The target was the Tetratrico peptide repeat group 5 domain-containing protein from Tumebacillus.

Target sequence: MLSTTYHFLFDVEPALVCAHPDLDGLHCLAERLYQKGKLQQAEQLFLQALAHPELDVHTETKVSVLEHLGLIATRNKLYEDAVQYFELALQAIDQA

Starting nanobody sequence, numbered sequentially rather than by an antibody scheme: DVQLVESGGGLVHPGGSLRLSCAASGRTSNLMVMGWFRQAPGKDREFVAAIKRSGDSTYYADSVQGRFTISRDNDKNSVYLQMNSLKPEDTAVYYCAATYGLRGVPEPESYFYWGRGTQVTVSS

Backbone model:
């Protein structure tokens, strides 16, 4: 399973997977890819984090994921898309 | 997780109309796009239409533009595809799909969840 994930994650090295393949590890890796400017790879991992069944009980992680997706959309000049992600982040904060 | 259940398929004569429905259940609050794909026998799954969470941002394949209308009912977590002026070329299994992403809307790889499909047959 992880070998298929390596190809999907592009240039991510297996030894750099943060913690383990749970939600925190996925979020950590996505942030590292974002910081390295690998925006498309980071976006895919942030989207996988949104699909994670436990995200909704981890409000701080959910807000971080949504904010990064908004920032990635902004960097891609997709400003209307960015607003939608930022609005979801605000809703998650309000519902906490 | 998220389940998508399509309905409304059937047999119709050319020039006729059908309305497809897709109901989403489960973890639906973060879904950003829902849409429809179709697959004819022996062909690849192709994009038909999609709608963003806002309800006013819609996308259509060129082949259905002007004949099909997608709409959304957020209270029911449902999307609808009104198909008018149906042609034999529209014969396919129609799949509802949903995703959290806003890029690559026509690409099937962008969608996390898929329904089982509903058959639409346009025949004399």
């Amino acid at each position: 399973m992880l070998s298929t994930t390596y190809h999907f994650l592009f240039d991510v090295e297996p030894a750099l997977v943060c913690a383990h393949p749970d939600l925190d590890g996925l979020h950590c890796l996505a942030e590292r890819l974002y910081q390295k400017g690998k925006l498309q790879q980071a976006e895919q991992l942030f989207l996988q984090a949104l699909a994670h069944p436990e995200l909704d009980v981890h409000t701080e992680t959910k807000v971080s994921v949504l904010e990064h997706l908004g920032l990635i959309a902004t960097r891609n000049k997709l400003y209307e898309d960015a607003v939608q992600y930022f609005e979801l982040a605000l809703q998650a904060i309000d519902q906490a | 997780d998220v389940q998508l259940v399509e309905s409304g398929g059937g047999l119709v004569h050319p020039g006729g109309s059908l309305r497809l429905s897709c109901a989403a259940s489960g973890r639906t609050s973060n879904l950003m796009v829902m849409g429809w794909f179709r697959q004819a026998p022996g062909k690849d799954r192709e994009f038909v239409a999609a709608i963003k969470r806002s309800g006013d941002s819609t996308y259509y394949a060129d082949s259905v533009q002007g004949r099909f209308t997608i709409s959304r009912d957020n209270d029911k977590n449902s999307v609808y595809l009104q198909m008018n002026s149906l042609k034999p070329e529209d014969t396919a299994v129609y799949y509802c799909a949903a995703t959290y992403g806003l890029r690559g809307v026509p690409e099937p790889e962008s969608y996390f969840y898929w329904g089982r499909g509903t058959q639409v047959t346009v025949s004399s």

All structures and binding effects described here are computed predictions, not measurements.

## Trial 1: G55P

G55P put proline in place of a CDR2 glycine that had no stable contact with the target. Computed binding was about unchanged, so the starting nanobody remained the working design. The proline only grazed target Q84. Proline restricts a backbone that glycine leaves flexible, and here the loop apparently tolerated that without profiting from it.

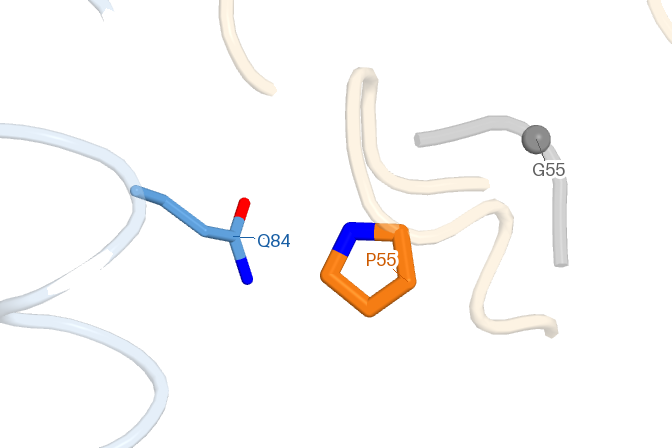
G55P near target Q84, with the old binder laid onto the new pose, the old residue gray, the new one orange and the target's residue blue. In every panel, a dashed line is a polar contact in that particular model; the text counts only contacts that most of the models share.

## Trial 2: R53K

R53K changed a CDR2 arginine that rested against target L88. The variant was level by the score and was not kept. Lysine preserved the positive charge but scarcely reached L88, which suggests that the arginine's contact there had been worth little.

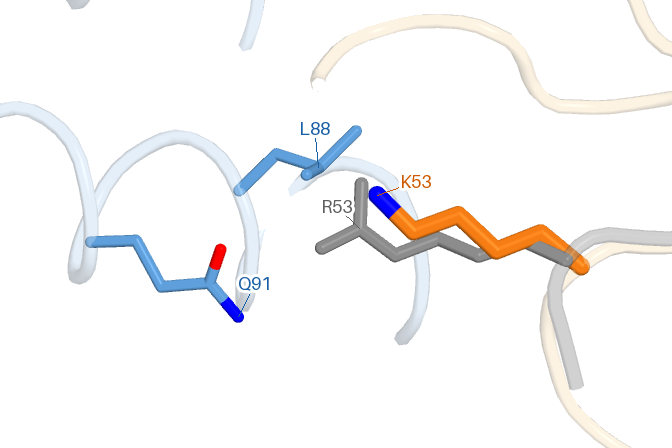
R53K with target L88 and Q91.

## Trial 3: Y100W/R103D

Two CDR3 swaps came together in Y100W/R103D. Binder Y100 lay against target L50 and A51 and made a backbone hydrogen bond to target Y85, while binder R103 formed a salt bridge with target E43 and touched target L78. Computed binding went down, and both swaps were dropped. Neither new residue could be placed reliably. Aspartate might have been repelled by E43, or tryptophan might have been too bulky, but the trial could not separate these effects.

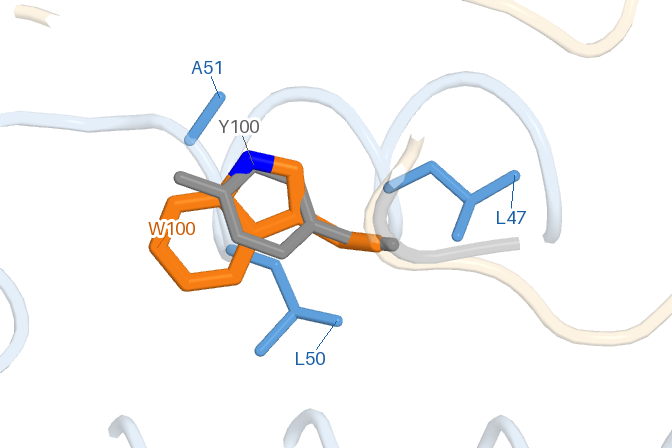
Y100W with target L47, L50 and A51.

## Trial 4: M32R

In CDR1, M32R replaced a methionine nestled against target Q84, Y85 and L88. The result was inferior by the score, so methionine stayed. The modelled pose was too uncertain to assign new contacts. A long, charged side chain plausibly suited this partly hydrophobic patch less well than the nonpolar methionine.

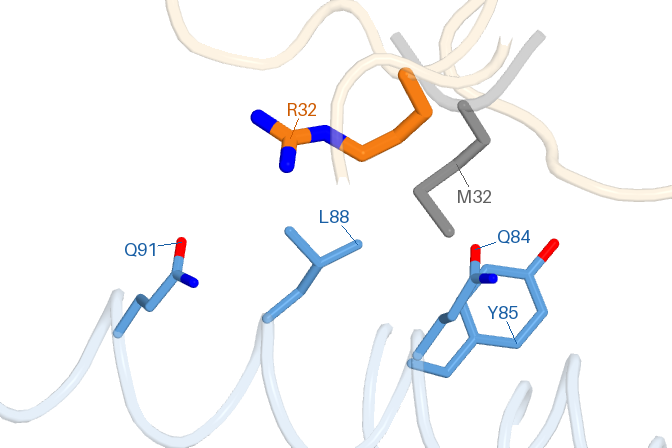
M32R with target Q84, Y85, L88 and Q91.

## Trial 5: G101T

G101T added a side chain to a CDR3 glycine that lightly brushed target L47 and Y85. Computed binding fell, and glycine was retained. No dependable pose emerged, so the contacts did not explain the loss. Threonine branches close to the backbone and may have crowded the interface or disfavored a loop shape open to glycine.

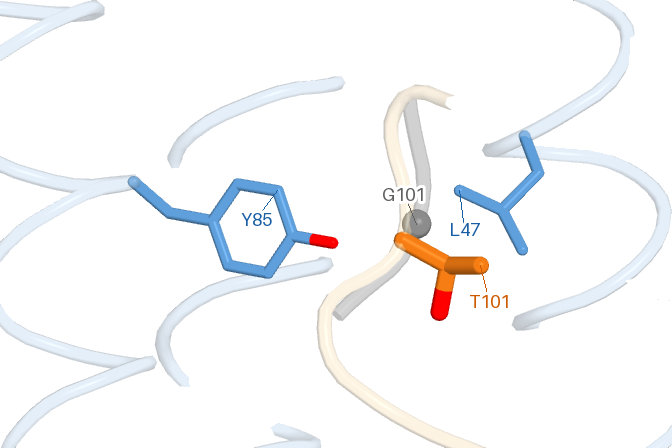
G101T beside target L47 and Y85.

## Trial 6: S29R

S29R lengthened a CDR1 residue that made only glancing contact with target L88. The score hardly distinguished the variant from the working design, which kept its serine. Arginine skimmed target L88, Q91 and Q95 without settling against any of them, so its extra reach seemed to bring no useful interaction.

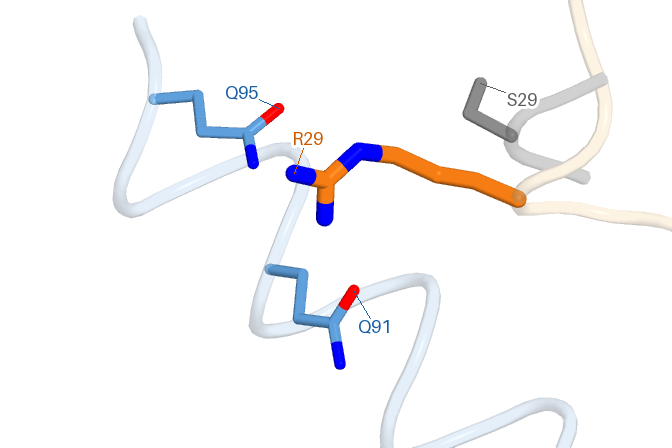
S29R with target Q91 and Q95.

## Trial 7: M32S

M32S put a small polar residue where binder M32 met target Q84, Y85 and L88. The variant proved inferior by the score and was discarded. Its pose could not be trusted. Since both arginine and serine fared worse than methionine, the likely need here was a nonpolar side chain long enough to cover the target's helix surface.

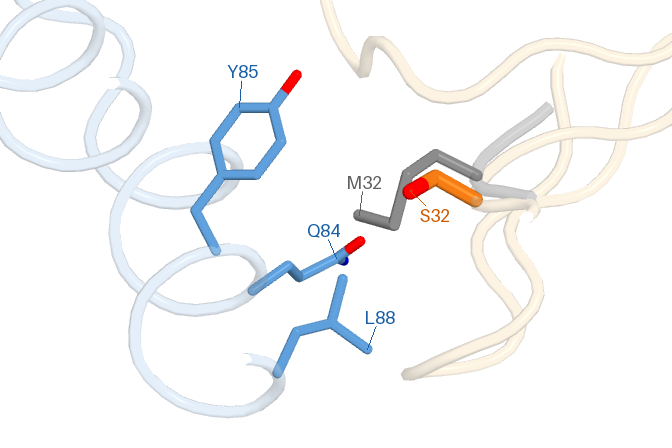
M32S with target Q84, Y85 and L88.

## Trial 8: N30Y/Y100G

N30Y/Y100G added an aromatic ring to CDR1 and removed one from CDR3. Binder N30 had only faint contact with target L50, D56, K62 and L88, whereas binder Y100 leaned on target L50 and A51. Computed binding went up sharply, and the pair entered the working design.

The new Y30 packed against target L50, K62, L66 and L88 and hydrogen-bonded to target D56 and K62. G100 kept the backbone bond to target Y85. Elsewhere, binder L102 gained contact with target L78, and binder R103 with target Q40. Binder R27 lost its bonds to the backbone of target A51 and H52, and binder M32 no longer pressed on target L88. Covering a leucine-rich patch with a ring was a plausible source of the gain, but neither swap was tested alone, so the credit belonged to the pair.

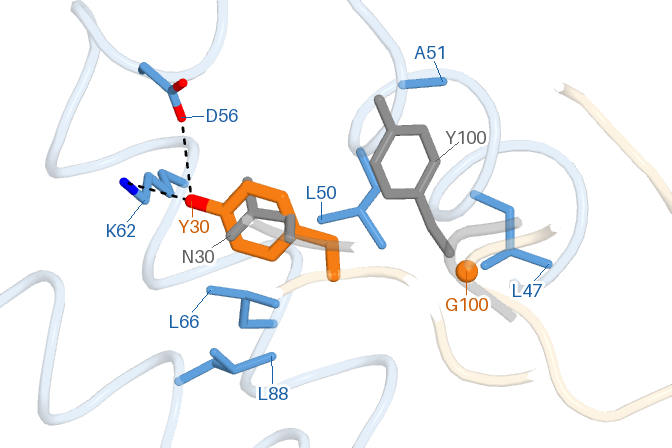
N30Y/Y100G with target L47, L50, A51, D56, K62, L66 and L88.

## Trial 9: G55P

G55P was now made in the new working design, where binder G55 just reached target E80. Computed binding went down, and glycine stayed. Proline found no lasting contact, and packing was lost between binder S54 and target Q84 and between binder Y30 and target K62. The same swap had been neutral in trial 1, so CDR2 may now have sat in a way that left less room for a rigid residue.

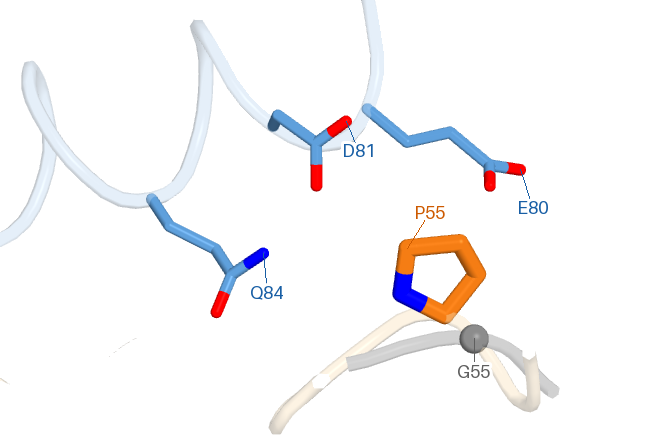
G55P with target E80, D81 and Q84.

## Trial 10: R103S

R103S shortened the CDR3 arginine that lay along target Q40 and formed a salt bridge with target E43. By the score this was inferior, and it was not carried forward. Serine still hydrogen-bonded to E43, but the charge pairing was gone. Binder Y30 also lost its bond to target D56 and its packing against target K62. A neutral hydrogen bond probably could not replace a long, positive side chain beside the glutamate.

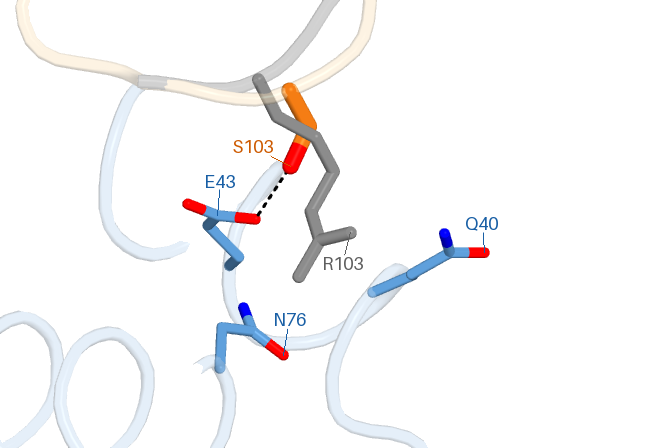
R103S with target Q40, E43 and N76.

## Trial 11: Y30F

Y30F removed the hydroxyl from the binder tyrosine that sat among target L50, K62, L66 and L88 and hydrogen-bonded to target D56 and K62. Computed binding held about steady, and the working design kept tyrosine. Phenylalanine reproduced the packing without the hydrogen bonds, implying that the ring mattered more than the hydroxyl. Hydrogen bonds near a protein's surface often add little, because water can satisfy the same groups.

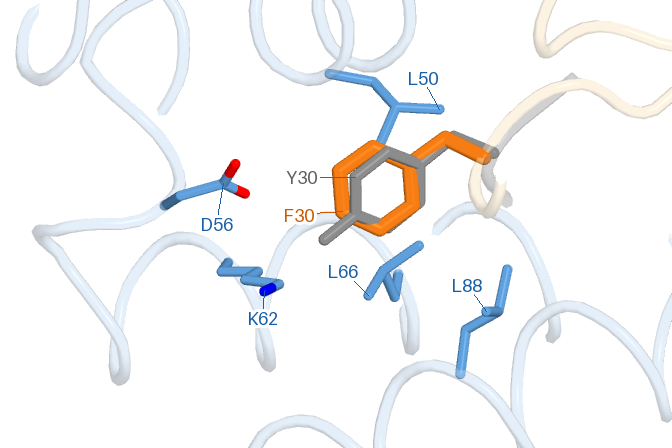
Y30F with target L50, D56, K62, L66 and L88.

## Trial 12: F112N

F112N exchanged a CDR3 ring resting on target L47, Q48 and A51 for a small amide. The two designs were comparable by the score, so phenylalanine remained. Asparagine made no persistent contact, and binder Y30 lost its packing against target K62. The contacts did not explain why this cost so little, though it suggested that F112 was dispensable in this design.

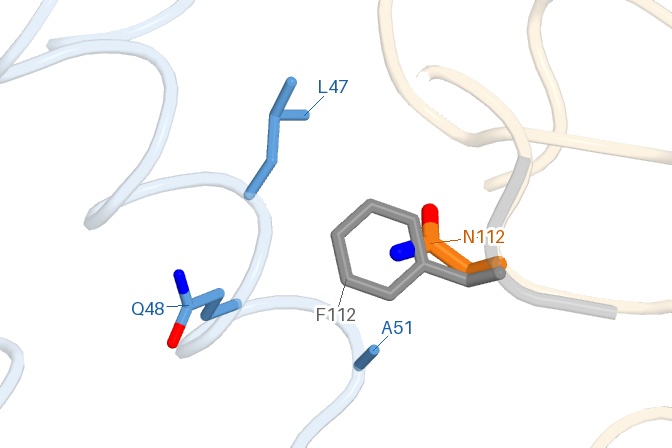
F112N with target L47, Q48 and A51.

## Trial 13: G100L

G100L placed leucine at the CDR3 glycine that held target Y85 through a backbone hydrogen bond. This variant was superior by the score and became the working design. Leucine kept that bond and settled against target L50 and A51, as the original tyrosine had. Binder Y30 gave up its hydrogen bonds to target D56 and K62, along with its packing on K62. The added hydrophobic contact probably outweighed those losses, in keeping with the small effect of Y30F.

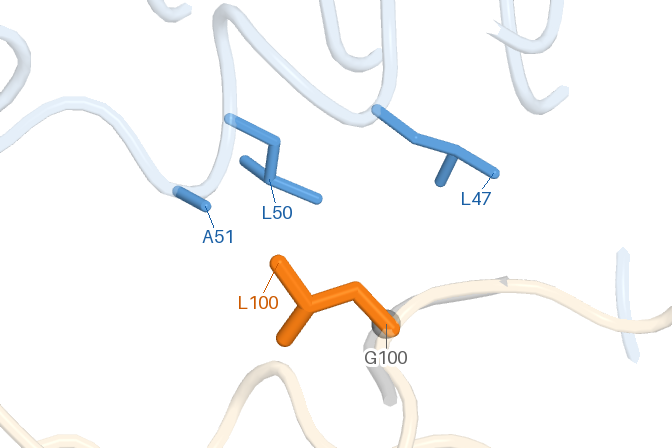
G100L with target L47, L50 and A51.

## Trial 14: R53L

R53L replaced the CDR2 arginine, which by now hydrogen-bonded to target Q84. There was no clear change in computed binding, and the swap was left behind. Leucine only brushed Q84. Binder Y30 regained its bonds to target D56 and K62, while binder R27 lost its packing against target D56. These shifts may have cancelled, but together with R53K the result suggested a tolerant position.

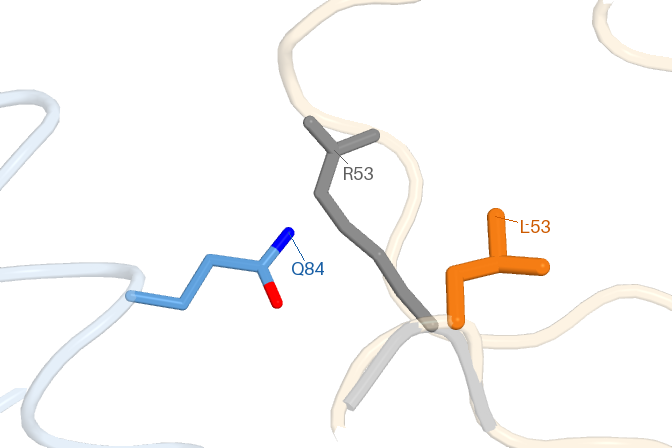
R53L beside target Q84.

## Trial 15: S29Y/F112L

S29Y/F112L enlarged a CDR1 serine that grazed target L88 and trimmed the CDR3 phenylalanine lying on target L47 and A51. Computed binding dropped steeply, and neither swap was kept.

Y29 hydrogen-bonded to target D56 and K62 and pressed against target K62 and L88, while L112 scarcely reached target A51. Binder Y30 lost its packing on target L88, and binder R27 lost its packing on target D56 but gained a bond to the backbone of target A51. The binder's own D56 also came near target E80, bringing like charges together. The new tyrosine may have competed with its neighbors for the same surface. The tolerance of F112N pointed toward S29Y as the cause, but that was a different swap in an earlier design and could not settle the matter.

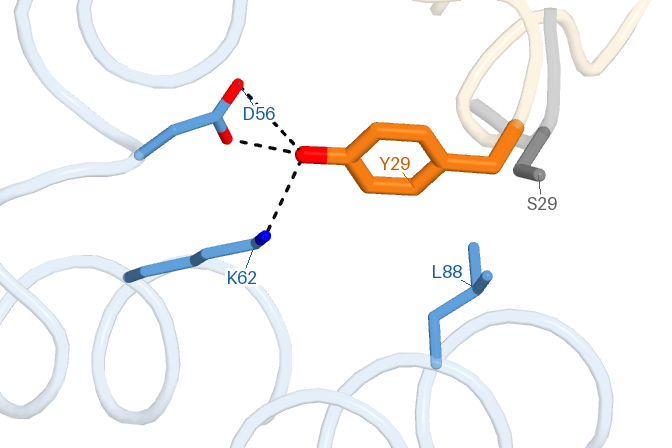
S29Y with target D56, K62 and L88.

## Trial 16: L102V

L102V shortened a CDR3 leucine in contact with target L78, D81 and Y85. Computed binding rose, and valine joined the working design. It stayed against D81 and Y85, while binder R103 took over the contact with target L78 and binder Y30 recovered a hydrogen bond to target K62. The smaller hydrophobic side chain may have let the surrounding residues fit more comfortably.

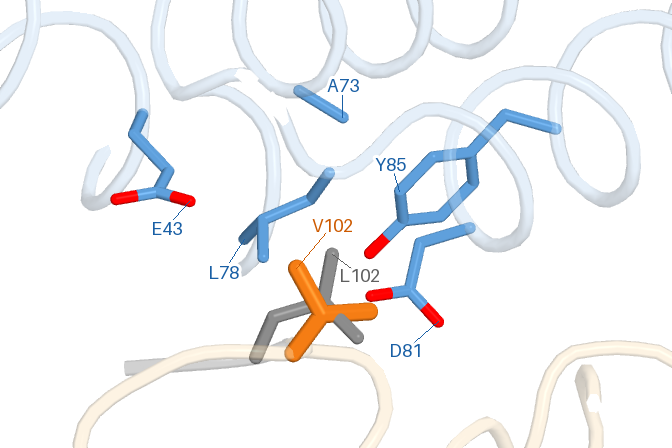
L102V with target E43, A73, L78, D81 and Y85.

## The resulting design and what the predictions favored

The best design carried N30Y/Y100L/L102V relative to the starting nanobody. It was far superior to the start by the score, and its interface was predicted with confidence.

Final sequence: DVQLVESGGGLVHPGGSLRLSCAASGRTSYLMVMGWFRQAPGKDREFVAAIKRSGDSTYYADSVQGRFTISRDNDKNSVYLQMNSLKPEDTAVYYCAATLGVRGVPEPESYFYWGRGTQVTVSS

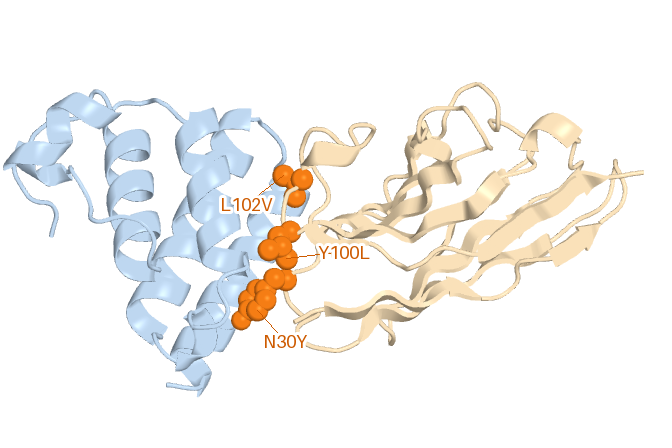
The whole final complex, with the target pale blue, the binder pale orange and the side chains that differ from the start as orange spheres.

The predictions favored hydrophobic side chains of suitable size against the target's helices. At binder position 30 this meant an aromatic ring over target L50, L66 and L88, with the hydroxyl optional. Leucine at binder position 100 was preferred to glycine against target L50 and A51, and valine at 102 to leucine against target D81 and Y85. Methionine was the best residue tried at binder position 32, beside target Q84 and Y85.

Around this packing, positive binder residues met the target's acidic ones. R103 paired with target E43 and was preferred to serine. Binder R27 and K52 formed salt bridges with target D56 and D81, respectively, although no swap tested their worth. Binder positions 53 and 112 tolerated the single swaps tried.

The predictions argued against arginine or serine at binder position 32, threonine in place of G101, removing the positive charge at 103, and proline at 55 once N30Y/Y100G was present. They also disfavored Y100W/R103D and, strongly, S29Y/F112L, where a new ring made contacts of its own while neighboring binder residues lost some of theirs.